Interviewer: What surface of the target does the binder cover?

Designer: The target is a small ubiquitin-related modifier from Thalictroideae. An antibody Fv covers a partly hydrophobic patch near its glycine-rich tail, with an acidic strand on one side and a basic loop on the other. Structures and outcomes are computed rather than measured, with each binding change reflecting how a structure prediction model rates the variant's interface.

Interviewer: The target sequence is: MSTVSKRKRGEDSKETSMNHPNHVNLKVKGLDGTEVCYRVKRNLPLGQLLNTYCERQSLEFKTVAFLLNGKRIKERHTPAQLHMEDGDEIDAMLHQGGGGPEV

The starting design, numbered sequentially along each chain, is: VH: EVQLAESGGGLVQPGGSLRLSCAASGFTLSSYLMHWVRQVTGNGLEWVSTILLGGKIYYSDSVKGRFTVSRENAKNALFLQINGLRAGDTAVYYCARGGVKLLVISDLWGRGTLVTVSS VL: DIQMTQSPSSLSASLGDRVTITCRASQTIDSYLNWYQQKPGKAPKLLIYGASTLQIGVPSRFSGSGSGTDFTLTISSLQPEDFATYYCQQTEGGPATTFGQGTRLEIK

Co-folded model of the target and the binder:
């Protein structure tokens, strides 16, 4: 799978604000309040989005939990499977394997 | 000296409301993820809600739309407004301290406050 | 939801016994599994996190093992203060955590 949501903005869309039925616009929100927006295909796994976010933020992928409405999502999930809509927020959080008492 | 104390439980009729409080002492509550967890008498623990450091709140599906969490930093306290109460909401309600990051173990719990919903 | 099933629901044992309690997840949770001890009228007390790491202050007779879907809490030599109810908790699903139904450990 080669979908990279952020880098694909607008190249095949002349009306950059128009909803495309095969794509969804998503936000990834970090604990520091930063937001990064991505446009991804509904039927492709989120893995590239999630890994691209980690690379951009200089985070190790395995140290980050991504949440949709408080439920963890995984690389294999697609926006279609999760019933995601434009403007949906993915919360990015650091986690400790098993949740030990760390700061 | 580090502790959590819940209050506000009681007997209530179906459809009624209560406001539960969780007072923290010995630490700054807003520096931690905080949870509400409930326990049916003699049985299971159920996650209810989590508030993040930035104030975003997650709810379990069983309480979403009926329960509201709030945090008052000046009081160093967490609150749970519980509305539309049903028999299935009868439980001891605990507040619990998480860490500063997601998936944190609850290493500090209050003693709990009992909510009884009776017909 | 990730469901957690504990076995057995209750267990009778004698002082000095080796006790094993199991917890099964409905899907892989890697090692995101905690164990709690709860005595009557008290809040749960954390014993083990990350499937196998002992919380500070927990006696070394407690140990945890497993990954994926099958997890075990072991008490190597049962002491009087160990009679309690034990719960597992998965944290892989994020704040939407779930607990096992509990295992009550009683004196024989």
């Amino acid at each position: 799978m080669s979908t990279v949501s952020k880098r694909k903005r607008g190249e095949d869309s002349k009306e950059t604000s128009m909803n495309h039925p095969n794509h969804v616009n998503l936000k990834v929100k970090g604990l520091d309040g930063t937001e990064v927006c991505y446009r991804v295909k509904r039927n492709l796994p989120l893995g590239q989005l999630l890994n691209t976010y980690c690379e951009r933020q200089s985070l190790e992928f395995k140290t980050v939990a991504f949440l949709l409405n408080g439920k963890r999502i995984k690389e294999r999930h697609t926006p279609a499977q999760l019933h995601m809509e434009d403007g949906d927020e993915i919360d990015a959080m650091l986690h400790q394997g098993g949740g030990g008492p760390e700061v | 000296e580090v502790q959590l104390a819940e209050s506000g439980g009681g007997l209530v009729q179906p459809g009624g409301s209560l406001r539960l409080s969780c007072a923290a002492s010995g630490f700054t509550l807003s520096s931690y993820l905080m949870h509400w967890v409930r326990q049916v008498t003699g049985n299971g623990l159920e996650w209810v809600s989590t508030i993040l450091l930035g104030g975003k709140i997650y709810y379990s599906d069983s309480v979403k739309g009926r329960f509201t969490v709030s945090r008052e930093n000046a009081k160093n306290a967490l609150f749970l407004q519980i509305n539309g109460l049903r028999a299935g909401d009868t439980a001891v309600y605990y507040c619990a301290r998480g860490g500063v990051k997601l998936l944190v173990i609850s290493d500090l719990w209050g003693r709990g406050t009992l909510v009884t919903v009776s017909s | 939801d990730i469901q957690m099933t504990q076995s057995p629901s209750s267990l009778s044992a004698s002082l000095g016994d080796r006790v094993t309690i199991t917890c099964r997840a409905s899907q892989t949770i890697d090692s995101y599994l905690n164990w709690y001890q709860q005595k009557p009228g008290k809040a749960p007390k954390l014993l083990i996190y990350g499937a196998s790491t002992l919380q500070i202050g927990v006696p070394s007779r407690f140990s945890g093992s497993g990954s994926g879907t099958d997890f075990t809490l072991t008490i190597s030599s049962l002491q009087p203060e160990d009679f309690a109810t034990y719960y597992c908790q998965q944290t892989e699903g994020g704040p939407a955590t779930t607990f096992g139904q509990g295992t009550r450990l009683e004196i024989k």

The first step makes heavy-chain G54→Y in CDR-H2 and light-chain P95→L in CDR-L3. What happens?

Designer: Predicted affinity increases greatly, and this becomes the working design. Heavy-chain G54 has no stable contact, whereas tyrosine lies against target K29, D32 and G33 and hydrogen bonds to D91. Light-chain L95 keeps proline's packing against target L67 and G70 and adds a backbone hydrogen bond with G70, plausibly through the amide hydrogen that proline lacks. The pose shifts, and either replacement may contribute.

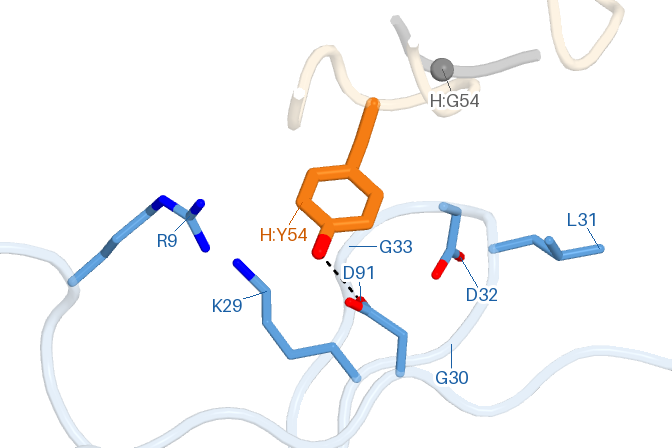
Heavy-chain G54→Y near target K29, D32, G33 and D91, with the old residue gray, the new one orange and target residues blue. Here and below, any dashes link polar atoms that lie close in one sampled model; the text counts only contacts that most of the models share.

Interviewer: What about heavy-chain Y54→E with light-chain E92→P in CDR-L3?

Designer: That variant is far less likely to bind, by the model, and is set aside. It has no reliable pose, so I can only infer why. Glutamate may be repelled by target D32 and D91, and proline cannot keep light-chain E92's salt bridges to target R72 and K74.

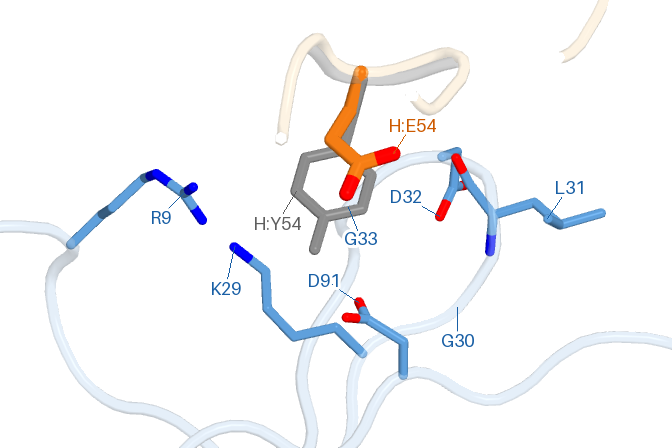
Heavy-chain Y54→E, laid onto the earlier pose, near target K29, D32 and D91.

Interviewer: And heavy-chain L102→F in CDR-H3, with light-chain Y49→T in the framework and G93→T?

Designer: Predicted affinity is essentially unchanged, so the working design stands. Phenylalanine meets target L94, Q96 and E102 more fully, but light-chain T49 gives up most of tyrosine's contact with Q96, so the effects may cancel. Light-chain T93 retains the backbone hydrogen bond with target R72.

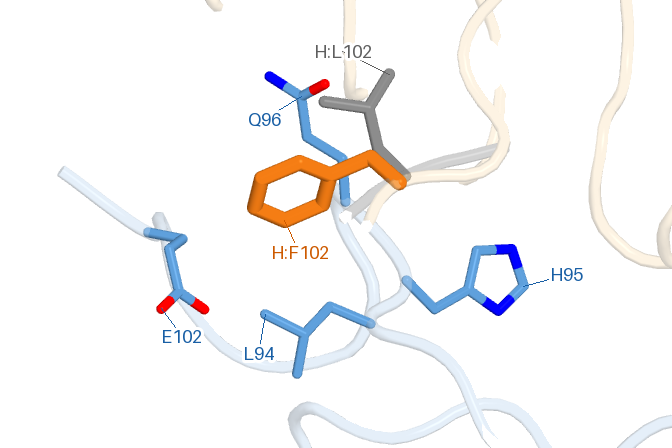
Heavy-chain L102→F beside target L94, Q96 and E102.

Interviewer: Suppose heavy-chain Y54→G comes with light-chain S31→N in CDR-L1?

Designer: It is predicted to bind more weakly and is dropped. The tyrosine's packing and its hydrogen bond to target D91 vanish, and the shifted pose loses contacts with target H95. Light-chain S31 has only a faint touch on target G97 to lose, making the tyrosine the likelier cause.

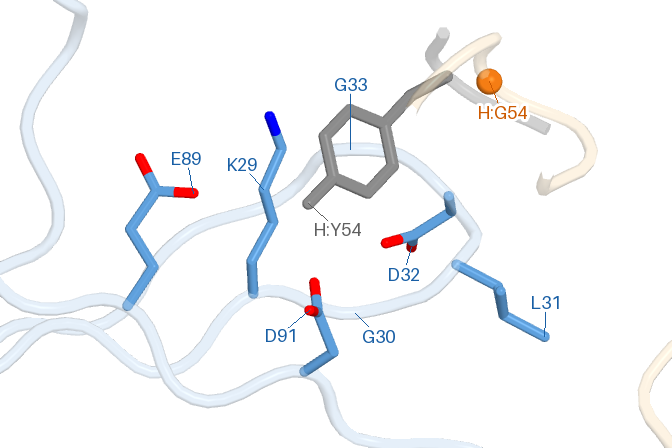
Heavy-chain Y54→G beside target K29, D32, G33 and D91.

Interviewer: What if heavy-chain Y54→G is paired with Y58→F, also in CDR-H2?

Designer: Predicted affinity is again lower, and neither is kept. Glycine forfeits the same side-chain contacts. Heavy-chain F58 still rests on target N69 and G70 but lacks the hydroxyl that bonds to D91, so that aspartate loses both tyrosine partners.

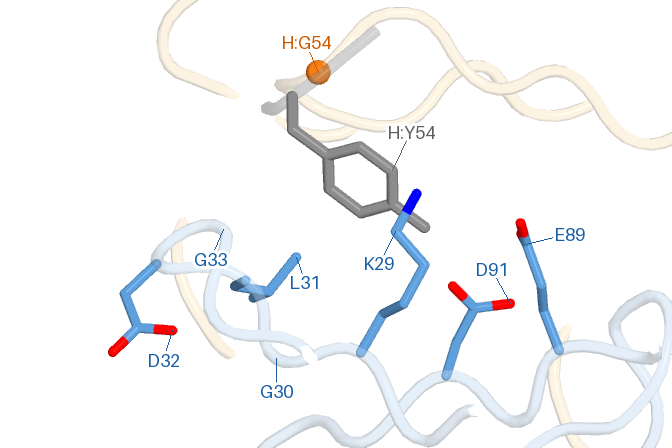
Heavy-chain Y54→G near target K29, D32, E89 and D91.

Interviewer: How do heavy-chain L53→Y and K56→D fare with light-chain Y49→R?

Designer: Predicted affinity decreases sharply, so all are discarded. Heavy-chain K56 forms salt bridges with target E89 and D91. Aspartate pairs with target K29 but puts negative charge beside both acids. That repulsion probably outweighs heavy-chain Y53's new hydrogen bond to the target L31 backbone and light-chain R49's salt bridge to target E102.

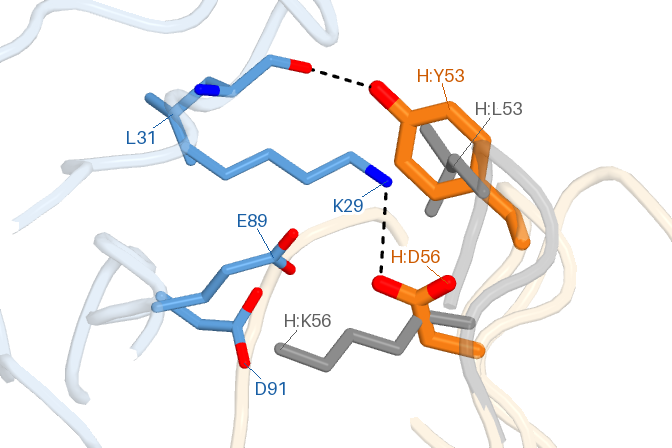
Heavy-chain K56→D and L53→Y with target K29, L31, E89 and D91.

Interviewer: Next come heavy-chain L52→T and Y54→P, with light-chain Y49→E and, in CDR-L2, G50→I.

Designer: This is a poorer predicted binder, and the working design stays. Heavy-chain T52 loses most of leucine's packing against target D91 and M93, and heavy-chain P54 makes no lasting contact. Light-chain E49 trades target Q96 for a hydrogen bond to the G99 backbone, while light-chain I50 covers target Q96 and G97. These tail contacts apparently cannot repay the CDR-H2 losses.

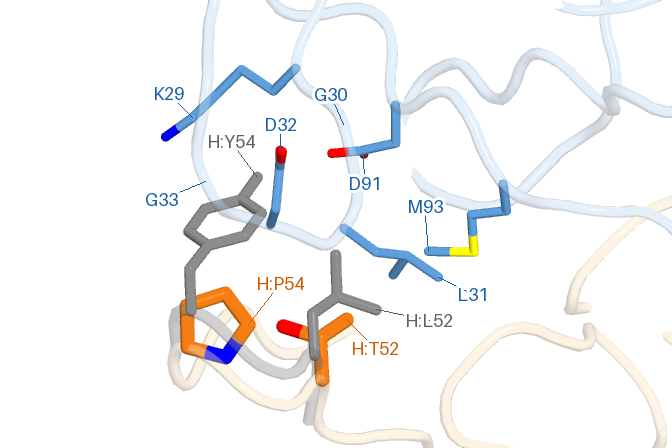
Heavy-chain Y54→P and L52→T near target K29, D32, D91 and M93.

Interviewer: What does heavy-chain Y54→L do alongside light-chain Y32→S in CDR-L1?

Designer: The pair lowers predicted affinity and is left behind. Leucine packs only against target D32 and cannot replace the hydroxyl's bond. Light-chain Y32 hydrogen bonds to target R72 and lies against it and H95 through G98, whereas serine merely grazes R72. Both sites seem to suit a broad ring with a polar tip.

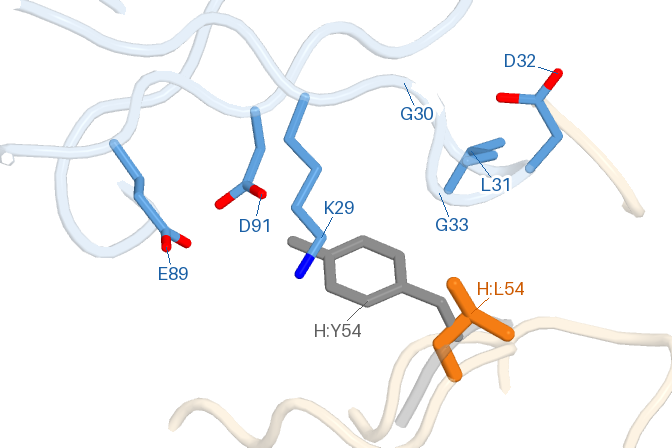
Heavy-chain Y54→L beside target K29, D32, G33 and D91.

Interviewer: And heavy-chain Y58→F with light-chain A96→H in CDR-L3?

Designer: That is predicted to bind more tightly, and both enter the working design. Alanine hardly reaches target G70, but histidine packs against G70 and K71 and hydrogen bonds to the N69 backbone. Heavy-chain F58 keeps the ring's packing without the bond to target D91, which appears dispensable here, with heavy-chain Y54 present.

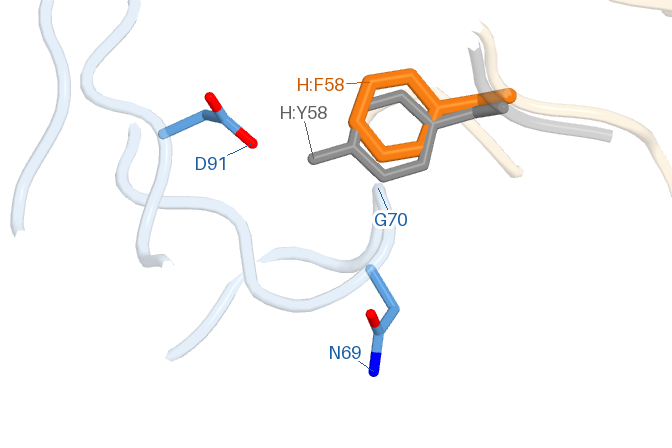
Heavy-chain Y58→F with target N69, G70 and D91.

Interviewer: What follows from heavy-chain I57→T, L102→Q and L103→P, plus light-chain E92→D?

Designer: Predicted affinity is higher, and all four carry forward. In a shifted pose, heavy-chain Q102 settles against target H95 and Q96, where leucine only brushes L94. Heavy-chain position 103 moves from target M93 and H95 to L94. Light-chain D92 preserves both salt bridges, and heavy-chain position 57 still makes no regular contact. A reshaped CDR-H3 may help, though no replacement is isolated.

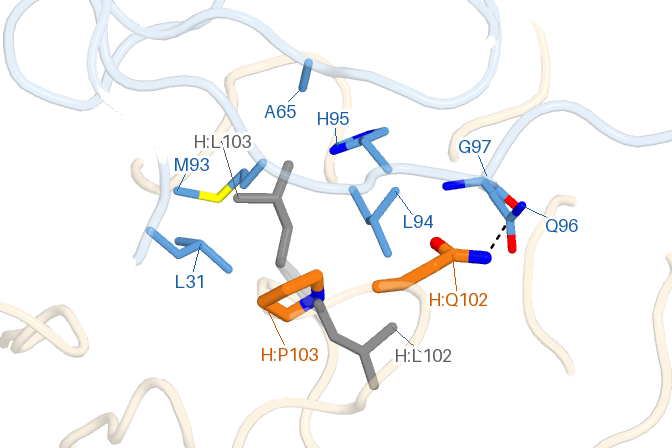
Heavy-chain L102→Q and L103→P along target M93, L94, H95 and Q96.

Interviewer: How about heavy-chain K56→Q with light-chain G94→Y?

Designer: It is a much poorer predicted binder and is rejected. Where glycine makes little contact, tyrosine presses against target A65, L67, M93 and H95. However, glutamine loses the salt bridges to target E89 and D91, and heavy-chain Y54 loses contacts with target K29 and D91. The missing charge may be responsible, or the added bulk may disturb the fit.

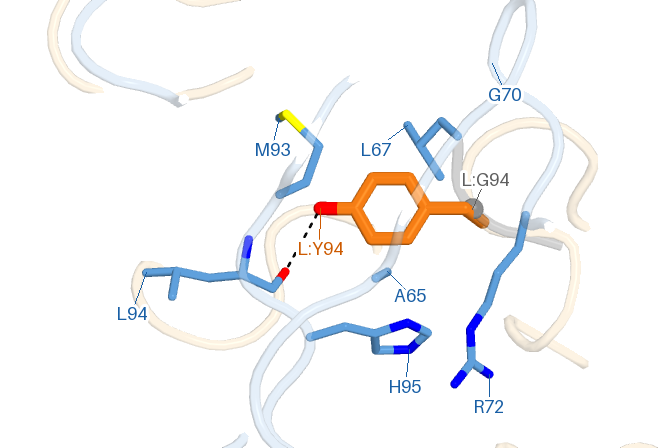
Light-chain G94→Y among target A65, L67, M93 and H95.

Interviewer: And light-chain Y32→S together with G94→K?

Designer: Predicted affinity falls steeply, so neither stays. Serine abandons the tyrosine's contacts with target R72, H95 and G98. Lysine gains packing and a hydrogen bond to target H95, but brings positive charge close to R72. Light-chain D92 also loses its salt bridge to target K74. Lost packing and repulsion could both matter.

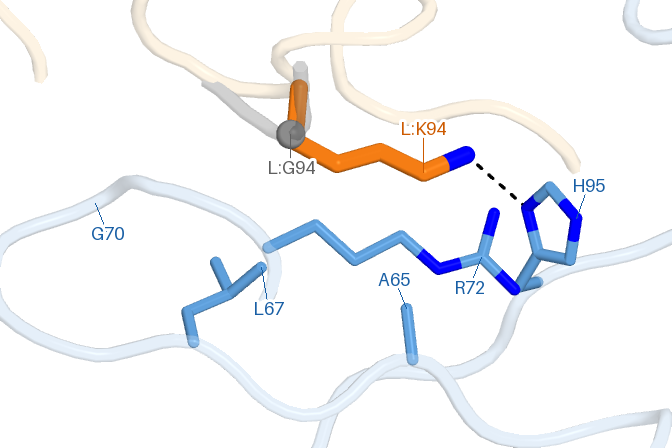
Light-chain G94→K near target A65, L67, R72 and H95.

Interviewer: What comes of light-chain G93→A and L95→A?

Designer: The variant is about as likely to bind, by the model, and is not adopted. Light-chain A95 loses packing against target L67, but the backbone hydrogen bonds to target R72 and G70 survive. This suggests that the backbone matters more than the side chains at these positions.

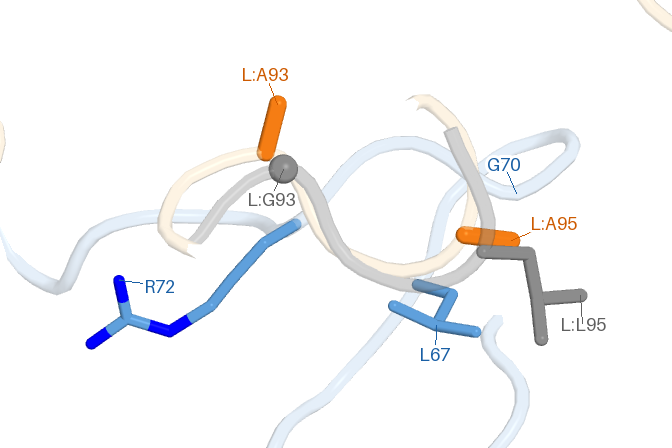
Light-chain L95→A and G93→A with target L67, G70 and R72.

Interviewer: Then heavy-chain L29→F in CDR-H1, with V104→L and I105→V in CDR-H3?

Designer: Predicted affinity increases, and the working design takes all three. Heavy-chain L104 packs against target M93, which valine scarcely reaches. The other two positions have no stable contact before or after, so any effect is presumably indirect. The pose shifts, bringing heavy-chain S31 and Y32 onto the target's tail, while heavy-chain Y54 loses its packing on target K29 and its bond to D91.

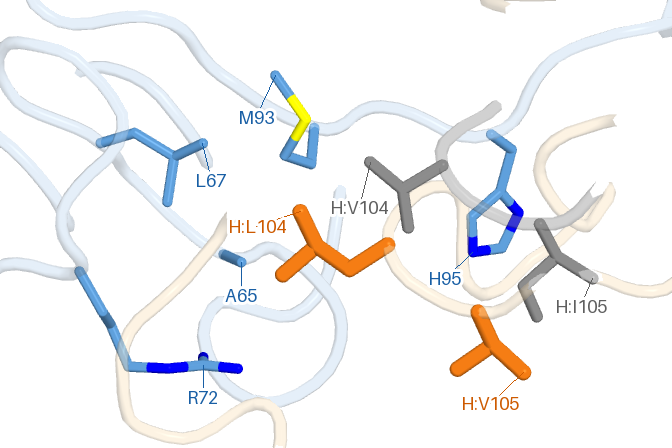
Heavy-chain V104→L and I105→V near target L67, M93 and H95.

Interviewer: What about heavy-chain L52→F and F58→R with light-chain D92→S?

Designer: That is predicted to bind far more weakly and is not kept. Heavy-chain F52 packs more fully against target L31, D91 and M93, and arginine adds a salt bridge to D91. Yet serine loses the salt bridge to target K74, and the pose shifts, undoing the tail contacts of heavy-chain S31 and Y32. Those losses may outweigh the local gains.

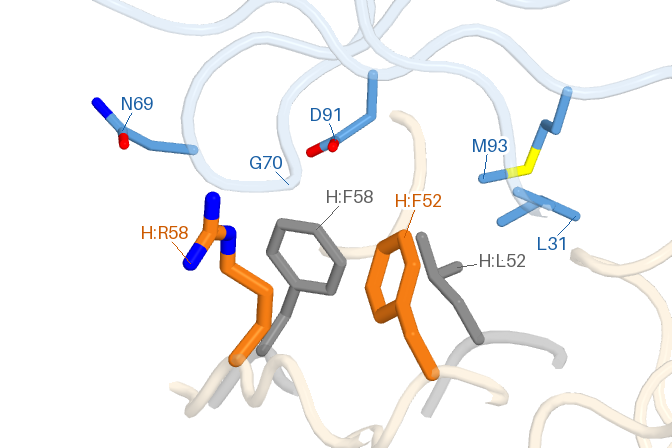
Heavy-chain F58→R and L52→F near target L31, N69, G70, D91 and M93.

Interviewer: Which design comes out best overall?

Designer: The working design with heavy-chain L29→F, G54→Y, I57→T, Y58→F, L102→Q, L103→P, V104→L and I105→V, and light-chain E92→D, P95→L and A96→H. Its predicted affinity is far higher than the starting design's, and the model is confident of its interface.

Its sequence is: VH: EVQLAESGGGLVQPGGSLRLSCAASGFTFSSYLMHWVRQVTGNGLEWVSTILLYGKTFYSDSVKGRFTVSRENAKNALFLQINGLRAGDTAVYYCARGGVKQPLVSDLWGRGTLVTVSS VL: DIQMTQSPSSLSASLGDRVTITCRASQTIDSYLNWYQQKPGKAPKLLIYGASTLQIGVPSRFSGSGSGTDFTLTISSLQPEDFATYYCQQTDGGLHTTFGQGTRLEIK

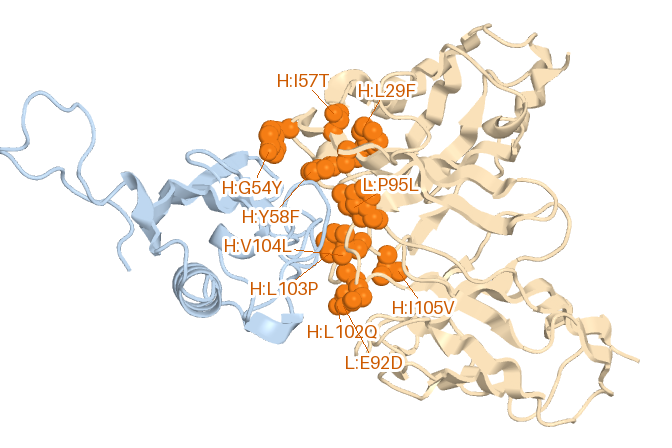
The final complex, with the target pale blue, the binder pale orange and side chains that differ from the start as orange spheres.

Interviewer: So what does this target want from a binder?

Designer: The predictions favor matching charges on both sides: lysine at heavy-chain 56 facing target E89 and D91, and an acid at light-chain 92 facing target R72 and K74. They also favor tyrosines at heavy-chain 54, against target L31 through G33, and light-chain 32, against target R72.

The target's loop from N69 to R72 suits rings at heavy-chain 58 and light-chain 96, plus backbone hydrogen bonds from CDR-L3. Nonpolar heavy-chain P103 and L104 cover target M93, while CDR-H1 and CDR-H3 backbones hold target Q96 and G97.

Since the replacements come in groups, these individual preferences are inferences. The predictions argue against shrinking either tyrosine, removing those salt bridges, placing like charges together and, possibly, adding bulk at light-chain 94, even when the variant gains other contacts.